# Fitting a helical minibinder to ArfX1

How does a small protein grip a surface that mixes oily side chains, exposed backbone and charge? Burying a nonpolar group pays, but burying a polar one without a partner costs. That is the problem on ArfX1, from the red algal group Rhodymeniophycidae, where the site spans a helix, strands and loops.

Here is the target: MGSALSACTGRPGGKDGDLPCVLLVGLDGSGTTTILYQVKHGKKLETIPTLGMNKEIVKVDGMDFELYDVGGLEKVRALWRTYSKEANGVAYVVDSSDPNRLPQAAEELKKLFFGDKKKKSLIVPDIPLLVLANKQDVADAVSIDTVAKDLELHDLPVRNYKVLPTVATDGTNLREGLKWMVDQLKLYGY

And here is our 85-residue starting binder: SIEELRAEEKELKELIAKNRSNMEFFRDAVERLKEEIKEELGEDTPEAKKELEQAEDMREEVTAQYQRHEANLQQRLEEVQAKLQ

Modelled complex:
């Protein structure tokens, strides 16, 4: 079974050239595409809209990995589950300046790990979860402790998770978060 | 300046190529979603037909957005190339 297009298929102990992949998702407006290109190029790219998905190979702390920015509009969120099954890590982006949407962000995060009401099994393998509490530069942004509480992170079936405050537009803590993800990938054999 | 226009031309060509690559990757992702729906819900069930229709609606709408973005980039590229002549 050949594949002309790469997918999230990196596994511990895989062949040379197989890259681990990290799924970068969040509700629309949370800043996933800004994060992607800040990490890739060190700057926001205003001319790349968030349509369906953006894929880039990035290098952090000496490791190359694929970063899959999947759109957060309701109609596109179905793709999150498709790619989460093969992901080696998940970076979940939350808009800290919009607490009214935290319940929705929590609901979507739970669907990613537990599925919806019609699907009962755990969807995402036991992989690291990085939560980026984005837009912390906004005056009314809620704290990372509030984000962690409202997302109910303690109840998720993940081995390890980390929550960091980020400002995607200037890159604050983005590389620190991804360095943590790289450390986790190394523990899994990458 | 001519140098600025040449740089913008190169950037636009790269953006067009990236937009096309992302569109194709998105369309492949939708096909994978459709396969998953059939596997999990059965091919001919009412539930599967509803989800497959939603996936196809998503494919059409988002593909149109990619195509509109490409058209905008192509128009700007043509404007830049005209200034370089």
């Amino acid at each position: 079974m050949g594949s002309a297009l790469s997918a999230c298929t990196g596994r511990p102990g895989g062949k040379d050239g197989d890259l681990p992949c990290v799924l970068l998702v969040g509700l629309d407006g949370s800043g996933t595409t800004t994060i992607l290109y800040q990490v890739k190029h060190g700057k926001k790219l205003e001319t790349i809209p968030t349509l369906g998905m953006n894929k880039e190979i990035v290098k952090v702390d000496g490791m190359d990995f694929e970063l899959y920015d999947v759109g957060g509009l309701e109609k596109v969120r179905a793709l999150w589950r498709t790619y989460s099954k093969e992901a080696n890590g998940v970076a979940y982006v939350v808009d800290s300046s919009d607490p009214n949407r935290l319940p929705q962000a929590a609901e979507e995060l739970k669907k990613l790990f537990f599925g919806d009401k019609k699907k009962k099994s755990l969807i995402v393998p036991d992989i690291p979860l990085l939560v980026l509490a984005n837009k912390q530069d906004v005056a009314d942004a809620v704290s990372i402790d509030t984000v962690a509480k409202d997302l109910e992170l303690h109840d998720l079936p993940v081995r390890n998770y980390k929550v960091l405050p980020t400002v995607a537009t200037d890159g604050t803590n983005l590389r620190e978060g991804l360095k943590w993800m790289v450390d986790q990938l190394k523990l899994y054999g990458y | 300046s001519i140098e600025e226009l040449r740089a913008e031309e190169k950037e636009l060509k790269e953006l067009i190529a990236k937009n096309r690559s992302n569109m194709e990757f998105f369309r492949d992702a939708v096909e994978r979603l459709k396969e998953e729906i059939k596997e999990e819900l059965g091919e001919d069930t009412p539930e599967a037909k509803k989800e497959l229709e939603q996936a196809e609606d998503m494919r059409e709408e988002v593909t149109a957005q990619y195509q509109r973005h490409e058209a905008n980039l192509q128009q700007r590229l043509e404007e830049v190339q005209a200034k370089l002549q």

Every structure and effect on binding here is computed, a judgment from how a predictive model rates the interface, with nothing measured. Edits always belong to the binder, and each candidate is built from and compared with the current lead.

## 1. Glu36Met

We begin in the binder's first helix, where Glu36 hydrogen-bonds to target Thr82, rests against it, and pairs with Lys85. If Glu36Met is made, the binder is predicted to bind better, and this becomes the current lead.

Methionine gives up those polar bonds and lies against target Arg81 and Thr82. Even polar side chains offer carbon to pack on, and covering it is probably worth more here than an exposed salt bridge.

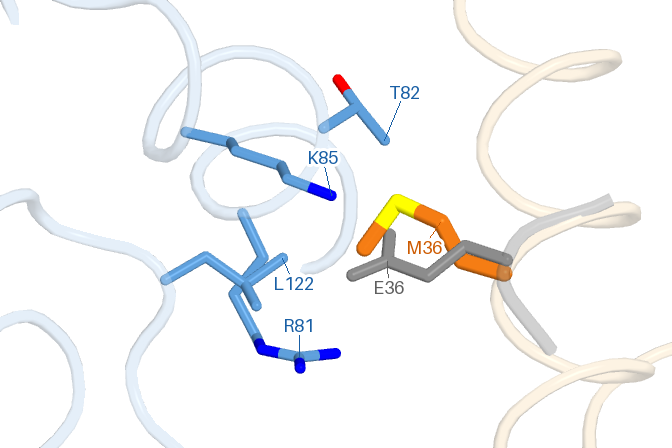
Glu36Met beside target Arg81, Thr82, Lys85 and Leu122, with the old side chain gray, the new one orange and the target's residues blue. Each close-up shows one of several predicted models, with close polar atoms joined by dashes; the description keeps to bonds found in a majority of the models.

## 2. Gln65Asn

On the second helix, Gln65 leans on target Leu51. Set against the current lead, Gln65Asn matches it in prediction, so we keep glutamine.

The shorter amide only grazes Leu51, suggesting that this packing contributes little.

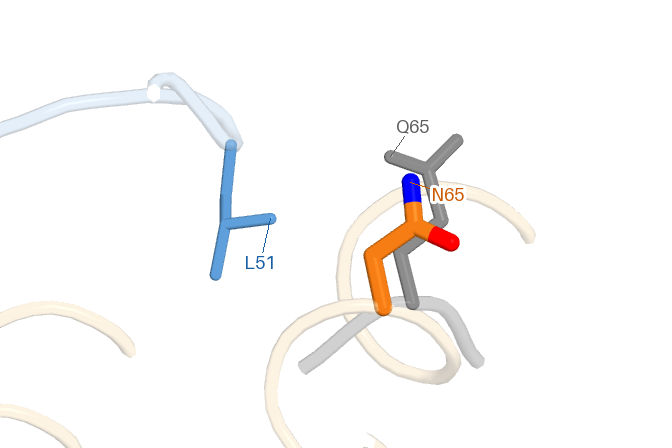
Gln65Asn near target Leu51.

## 3. Ala29Val, Glu40Met, Met58His

Ala29 nestles against target Met53, Leu79 and Tyr83, Glu40 pairs with Arg81, and Met58 contacts Val76 and Leu79. In silico, this variant's affinity falls far below the current lead's.

The model cannot place the binder reliably, so we have no new contacts to read. Crowding at 29, lost charge at 40 and polarity at 58 are all plausible causes.

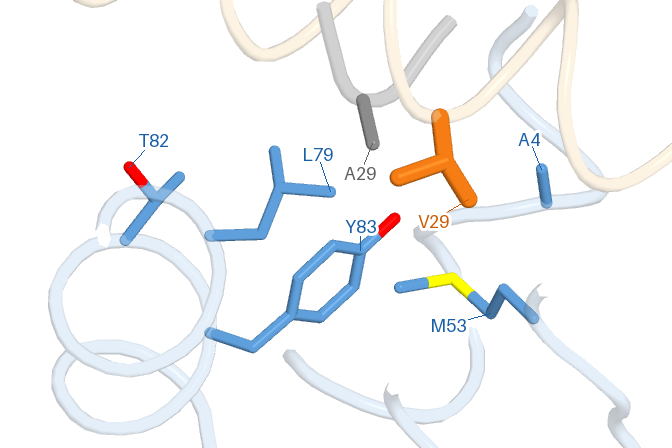
Ala29Val with target Met53, Leu79, Thr82 and Tyr83.

## 4. Lys18Glu, Arg32Phe, Glu40Leu

Each old residue makes a salt bridge: Lys18 to target Glu56, Arg32 to Glu86, and Glu40 to Arg81. Lys18 and Arg32 also hydrogen-bond to the target backbone. In terms of predicted binding, this is a large step backward.

Glu18 now faces the like-charged Glu56, Phe32 settles on target Leu5 and Thr82, and Leu40 hardly reaches anything. The lost charge pairing likely matters, though we cannot divide the blame.

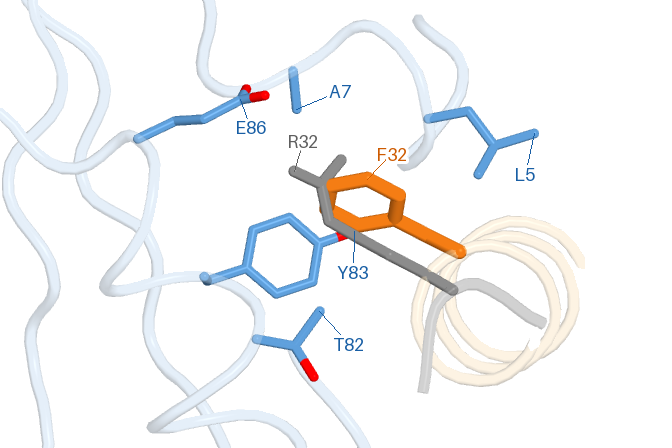
Arg32Phe with target Leu5, Thr82, Tyr83 and Glu86.

## 5. Glu11Val, Asn19Lys, Met58Ala

Glu11 has no lasting contact, Asn19 brushes target Leu51, and Met58 covers Val76 and Leu79. If these edits are made, the binder is expected to bind worse.

Val11 stays unengaged, Lys19 finds target Ile48, and Ala58 touches Lys75 instead of the nonpolar pair. Uncovering that pair is my suspect, though it is not isolated here.

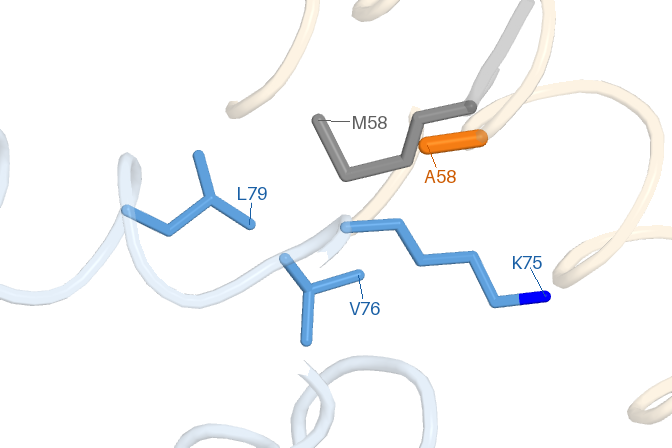
Met58Ala with target Lys75, Val76 and Leu79.

## 6. Phe25Lys, Met36Leu, Glu40Arg

Phe25 lies on target Met53 and Lys55, Met36 on Arg81 and Thr82, and Glu40 pairs with Arg81. As modelled, this set underperforms the current lead.

Lys25 still packs but brings positive charge near target Lys55, as Arg40 does near Arg81 and Lys119. Leu36 retains only Thr82. Repulsion and reduced packing may both contribute.

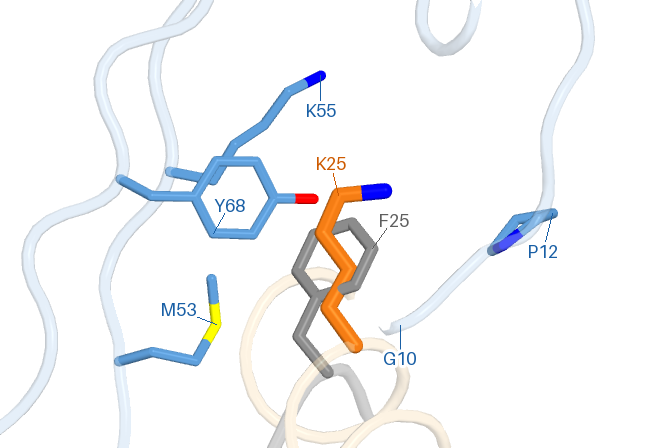
Phe25Lys with target Met53, Lys55 and Tyr68.

## 7. Phe25Tyr, Phe26Met, Gln65Met

Here Phe25 contacts target Met53 and Lys55, Phe26 contacts Leu79, and Gln65 contacts Leu51. The variant's computed affinity declines relative to the current lead.

Every replacement keeps those partners, and Met26 adds target Gly52. Binder residues 32, 33 and 36 lose contacts with target Arg81 and Thr82, so the helix may sit differently, but the edited positions offer no clear explanation.

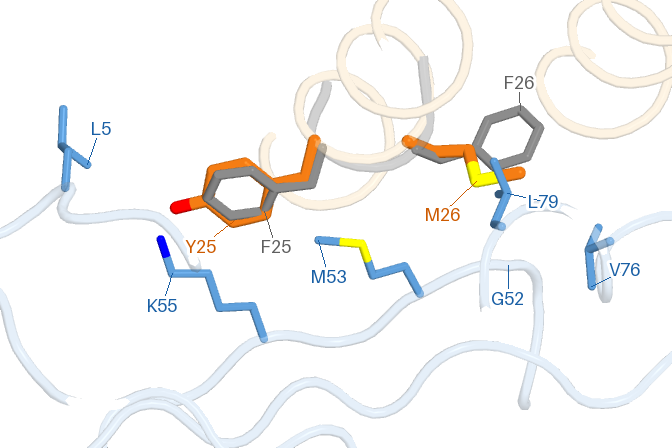
Phe25Tyr and Phe26Met with target Gly52, Met53, Lys55 and Leu79.

## 8. Phe26Tyr

Now we add just a hydroxyl to Phe26, the ring on target Leu79. For predicted binding, Phe26Tyr is a step backward.

Tyrosine keeps Leu79 and also touches target Gly52, but gains no hydrogen bond. Perhaps the hydroxyl sheds water without finding a partner.

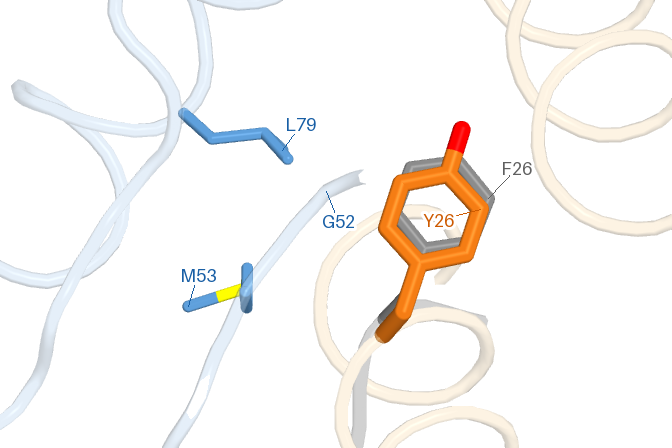
Phe26Tyr with target Gly52, Met53 and Leu79.

## 9. Ala29Ile, Leu33Met, Tyr66Met

Ala29 meets target Met53, Leu79 and Tyr83, while Leu33 meets Ala78, Leu79 and Thr82. Tyr66 rests on Leu51 and hydrogen-bonds to the Met53 backbone. With these edits, the binder is predicted to bind worse.

Met33 keeps its neighbours, but Ile29 trades target Met53 and Leu79 for Thr82, and Met66 cannot make the hydrogen bond. Bulk at 29 or the missing bond could account for the decline.

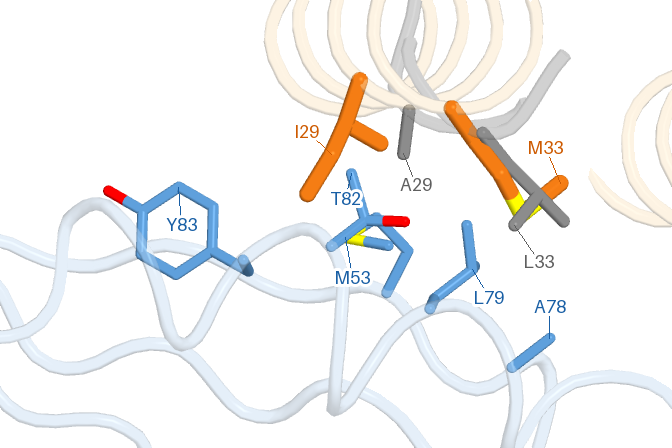
Ala29Ile and Leu33Met with target Met53, Ala78, Leu79, Thr82 and Tyr83.

## 10. Asn22Tyr, Leu33Val, Met36Ser

Asn22 hydrogen-bonds to target Asn54, while Leu33 and Met36 cover the target helix from Ala78 to Thr82. In the prediction, this set badly underperforms the current lead.

Tyr22 bonds to target Glu56 instead, Val33 loses Ala78, and Ser36 scarcely touches the surface. Shortening neighbouring side chains probably leaves the helix poorly covered.

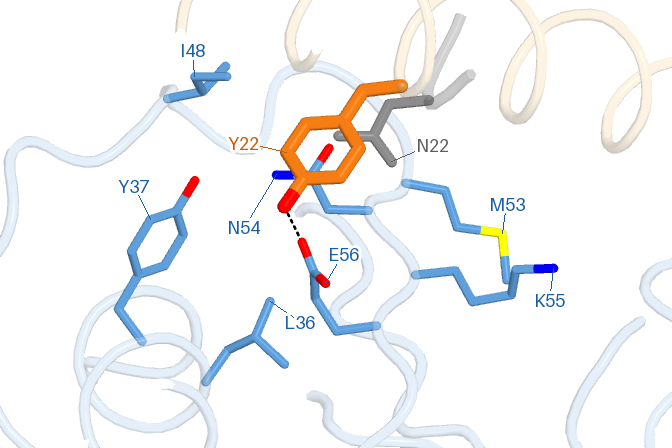
Asn22Tyr with target Ile48, Asn54, Lys55 and Glu56.

## 11. Glu40Asp, Glu60Lys, His69Ile

Glu40 pairs with target Arg81, Glu60 has no regular partner, and His69 rests on Pro49. In silico, affinity improves, and we carry all three edits into the current lead.

Asp40 keeps the salt bridge and adds packing on target Lys119. Ile69 spans Pro49 and Leu51, a natural setting for a nonpolar side chain, while Lys60 stays unengaged. Either new contact could help, but neither is tested alone.

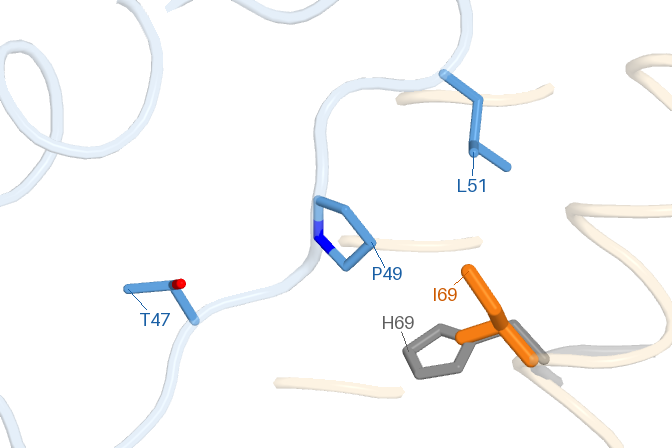
His69Ile with target Thr47, Pro49 and Leu51.

## 12. Met58Trp

Met58 now contacts target Lys75, Val76 and Leu79. In terms of expected binding, Met58Trp is a major setback.

Tryptophan touches the same residues, yet on the binder's other helix, Leu15, Asn19 and Asn22 lose packing. The rigid ring may shift the whole binder. Since histidine and alanine also appear in weaker predictions, I infer that this spot wants flexible, nonpolar and medium-sized.

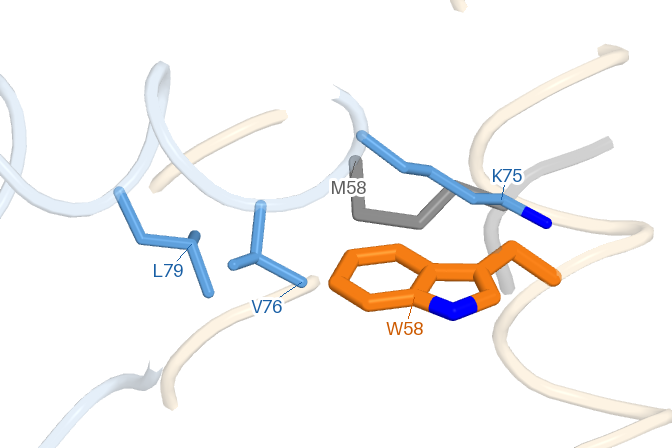
Met58Trp with target Lys75, Val76 and Leu79.

## 13. Phe26Tyr, Asp40Pro, Leu73Val

Phe26 sits on target Gly52, Met53 and Leu79, Asp40 engages Arg81 and Lys119, and Leu73 has no consistent contact. If these edits are made, the binder is predicted to bind far worse.

No trustworthy arrangement emerges. Tyr26 is already unfavorable alone, and proline removes a charge and may disrupt the helix.

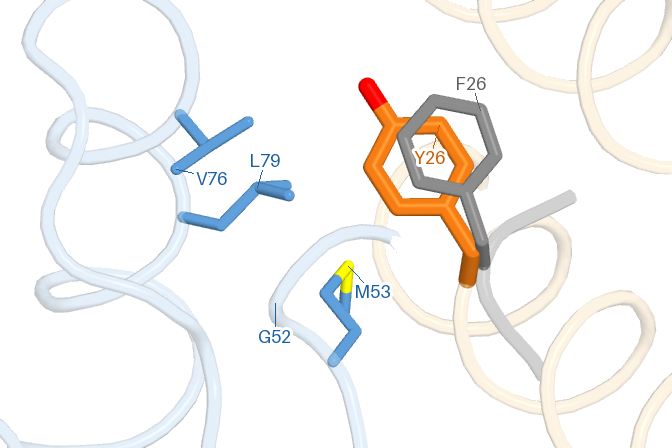
Phe26Tyr with target Gly52, Met53, Val76 and Leu79.

## 14. Glu53Ala

The binder's Glu53, in its second helix, makes no steady contact with the target. Glu53Ala is computed to match the current lead, which we leave unchanged.

Alanine is equally uninvolved, so this position seems to matter little to the interface.

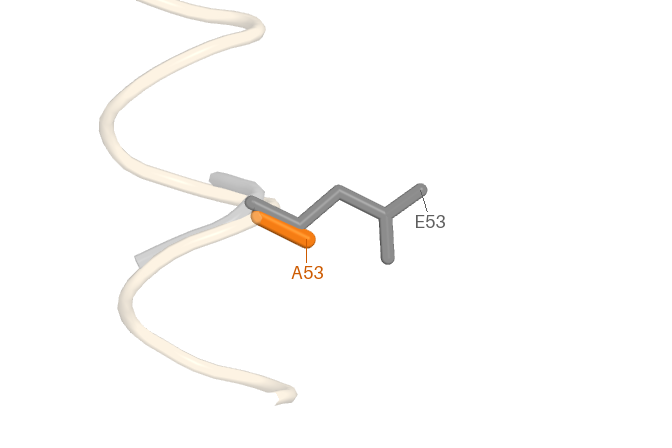
Glu53Ala, with no target residue close enough to draw.

## 15. Phe26Tyr, Arg32Tyr, Met36Ile

Phe26 covers target Gly52, Met53 and Leu79. Arg32 packs on Thr82 and Tyr83, bonds to the Thr82 backbone and pairs with Glu86, while Met36 lies on Arg81 and Thr82. This variant's modelled affinity drops below the current lead's.

Tyr26 loses target Met53, Tyr32 reaches Glu86 with only a neutral hydrogen bond, and Ile36 merely skims the surface. Tyr26 alone might explain the result.

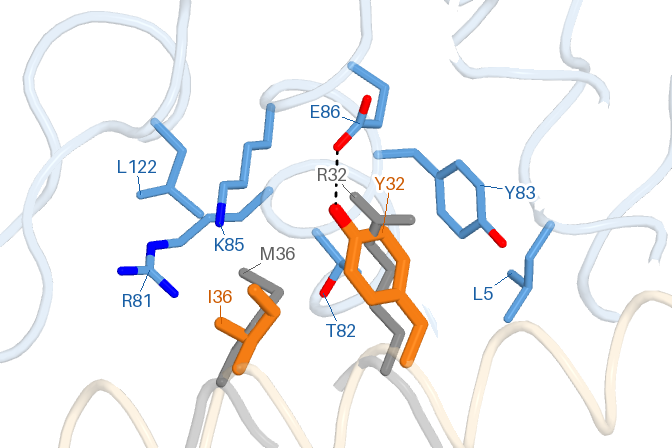
Arg32Tyr and Met36Ile with target Arg81, Thr82, Tyr83 and Glu86.

## 16. Leu15Arg, Ala29Gly, Gln65Asn

Leu15 rests on target Glu46 and Ile48, Ala29 on Met53 and Tyr83, and Gln65 on Leu51. For predicted binding, this set is an improvement, and it becomes the current lead.

Arg15 and Gly29 touch the target only lightly. But Asn65 now hydrogen-bonds to the backbone of target Pro49 and Leu51, and binder Phe25 gains a backbone hydrogen bond to target Tyr83. Glycine may allow a closer approach. Asn65 alone makes no difference in candidate 2, so any benefit from it seems to depend on the surrounding edits.

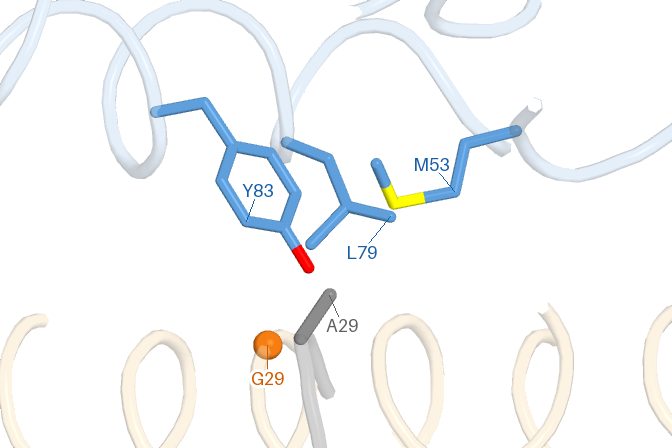
Ala29Gly with target Met53, Leu79 and Tyr83.

## What this target wants

Candidate 16 is the best overall, with a confidently modelled interface and predicted binding far better than at the start. It carries Leu15Arg, Ala29Gly, Glu36Met, Glu40Asp, Glu60Lys, Gln65Asn and His69Ile.

Here is its sequence: SIEELRAEEKELKERIAKNRSNMEFFRDGVERLKEMIKEDLGEDTPEAKKELEQAEDMRKEVTANYQRIEANLQQRLEEVQAKLQ

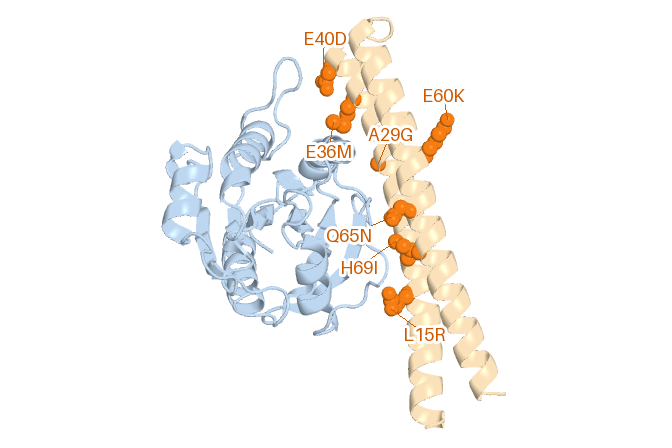
The final complex, with the target pale blue, the binder pale orange and side chains that differ from the start as orange spheres.

The predictions favor a closely fitted nonpolar centre: Phe25 on target Met53 and Tyr83, Phe26, Leu33 and Met58 around target Leu79, and Met36 across target Arg81 and Thr82. Single edits support the choices at 26, 36 and 58, while the remaining advice rests on grouped edits and modelled contacts.

Around that centre, they favor a very small residue at 29, positive charges at 18 and 32 for target Glu56 and Glu86, and an acid at 40 for target Arg81. Asn22, Asn65 and Tyr66 supply hydrogen bonds to the target's strand and loop backbone, with nonpolar Ile69 against the loop.

They disfavor a hydroxyl at 26, branched bulk at 29, short or branched side chains at 36, a large ring at 58, and like charges facing each other.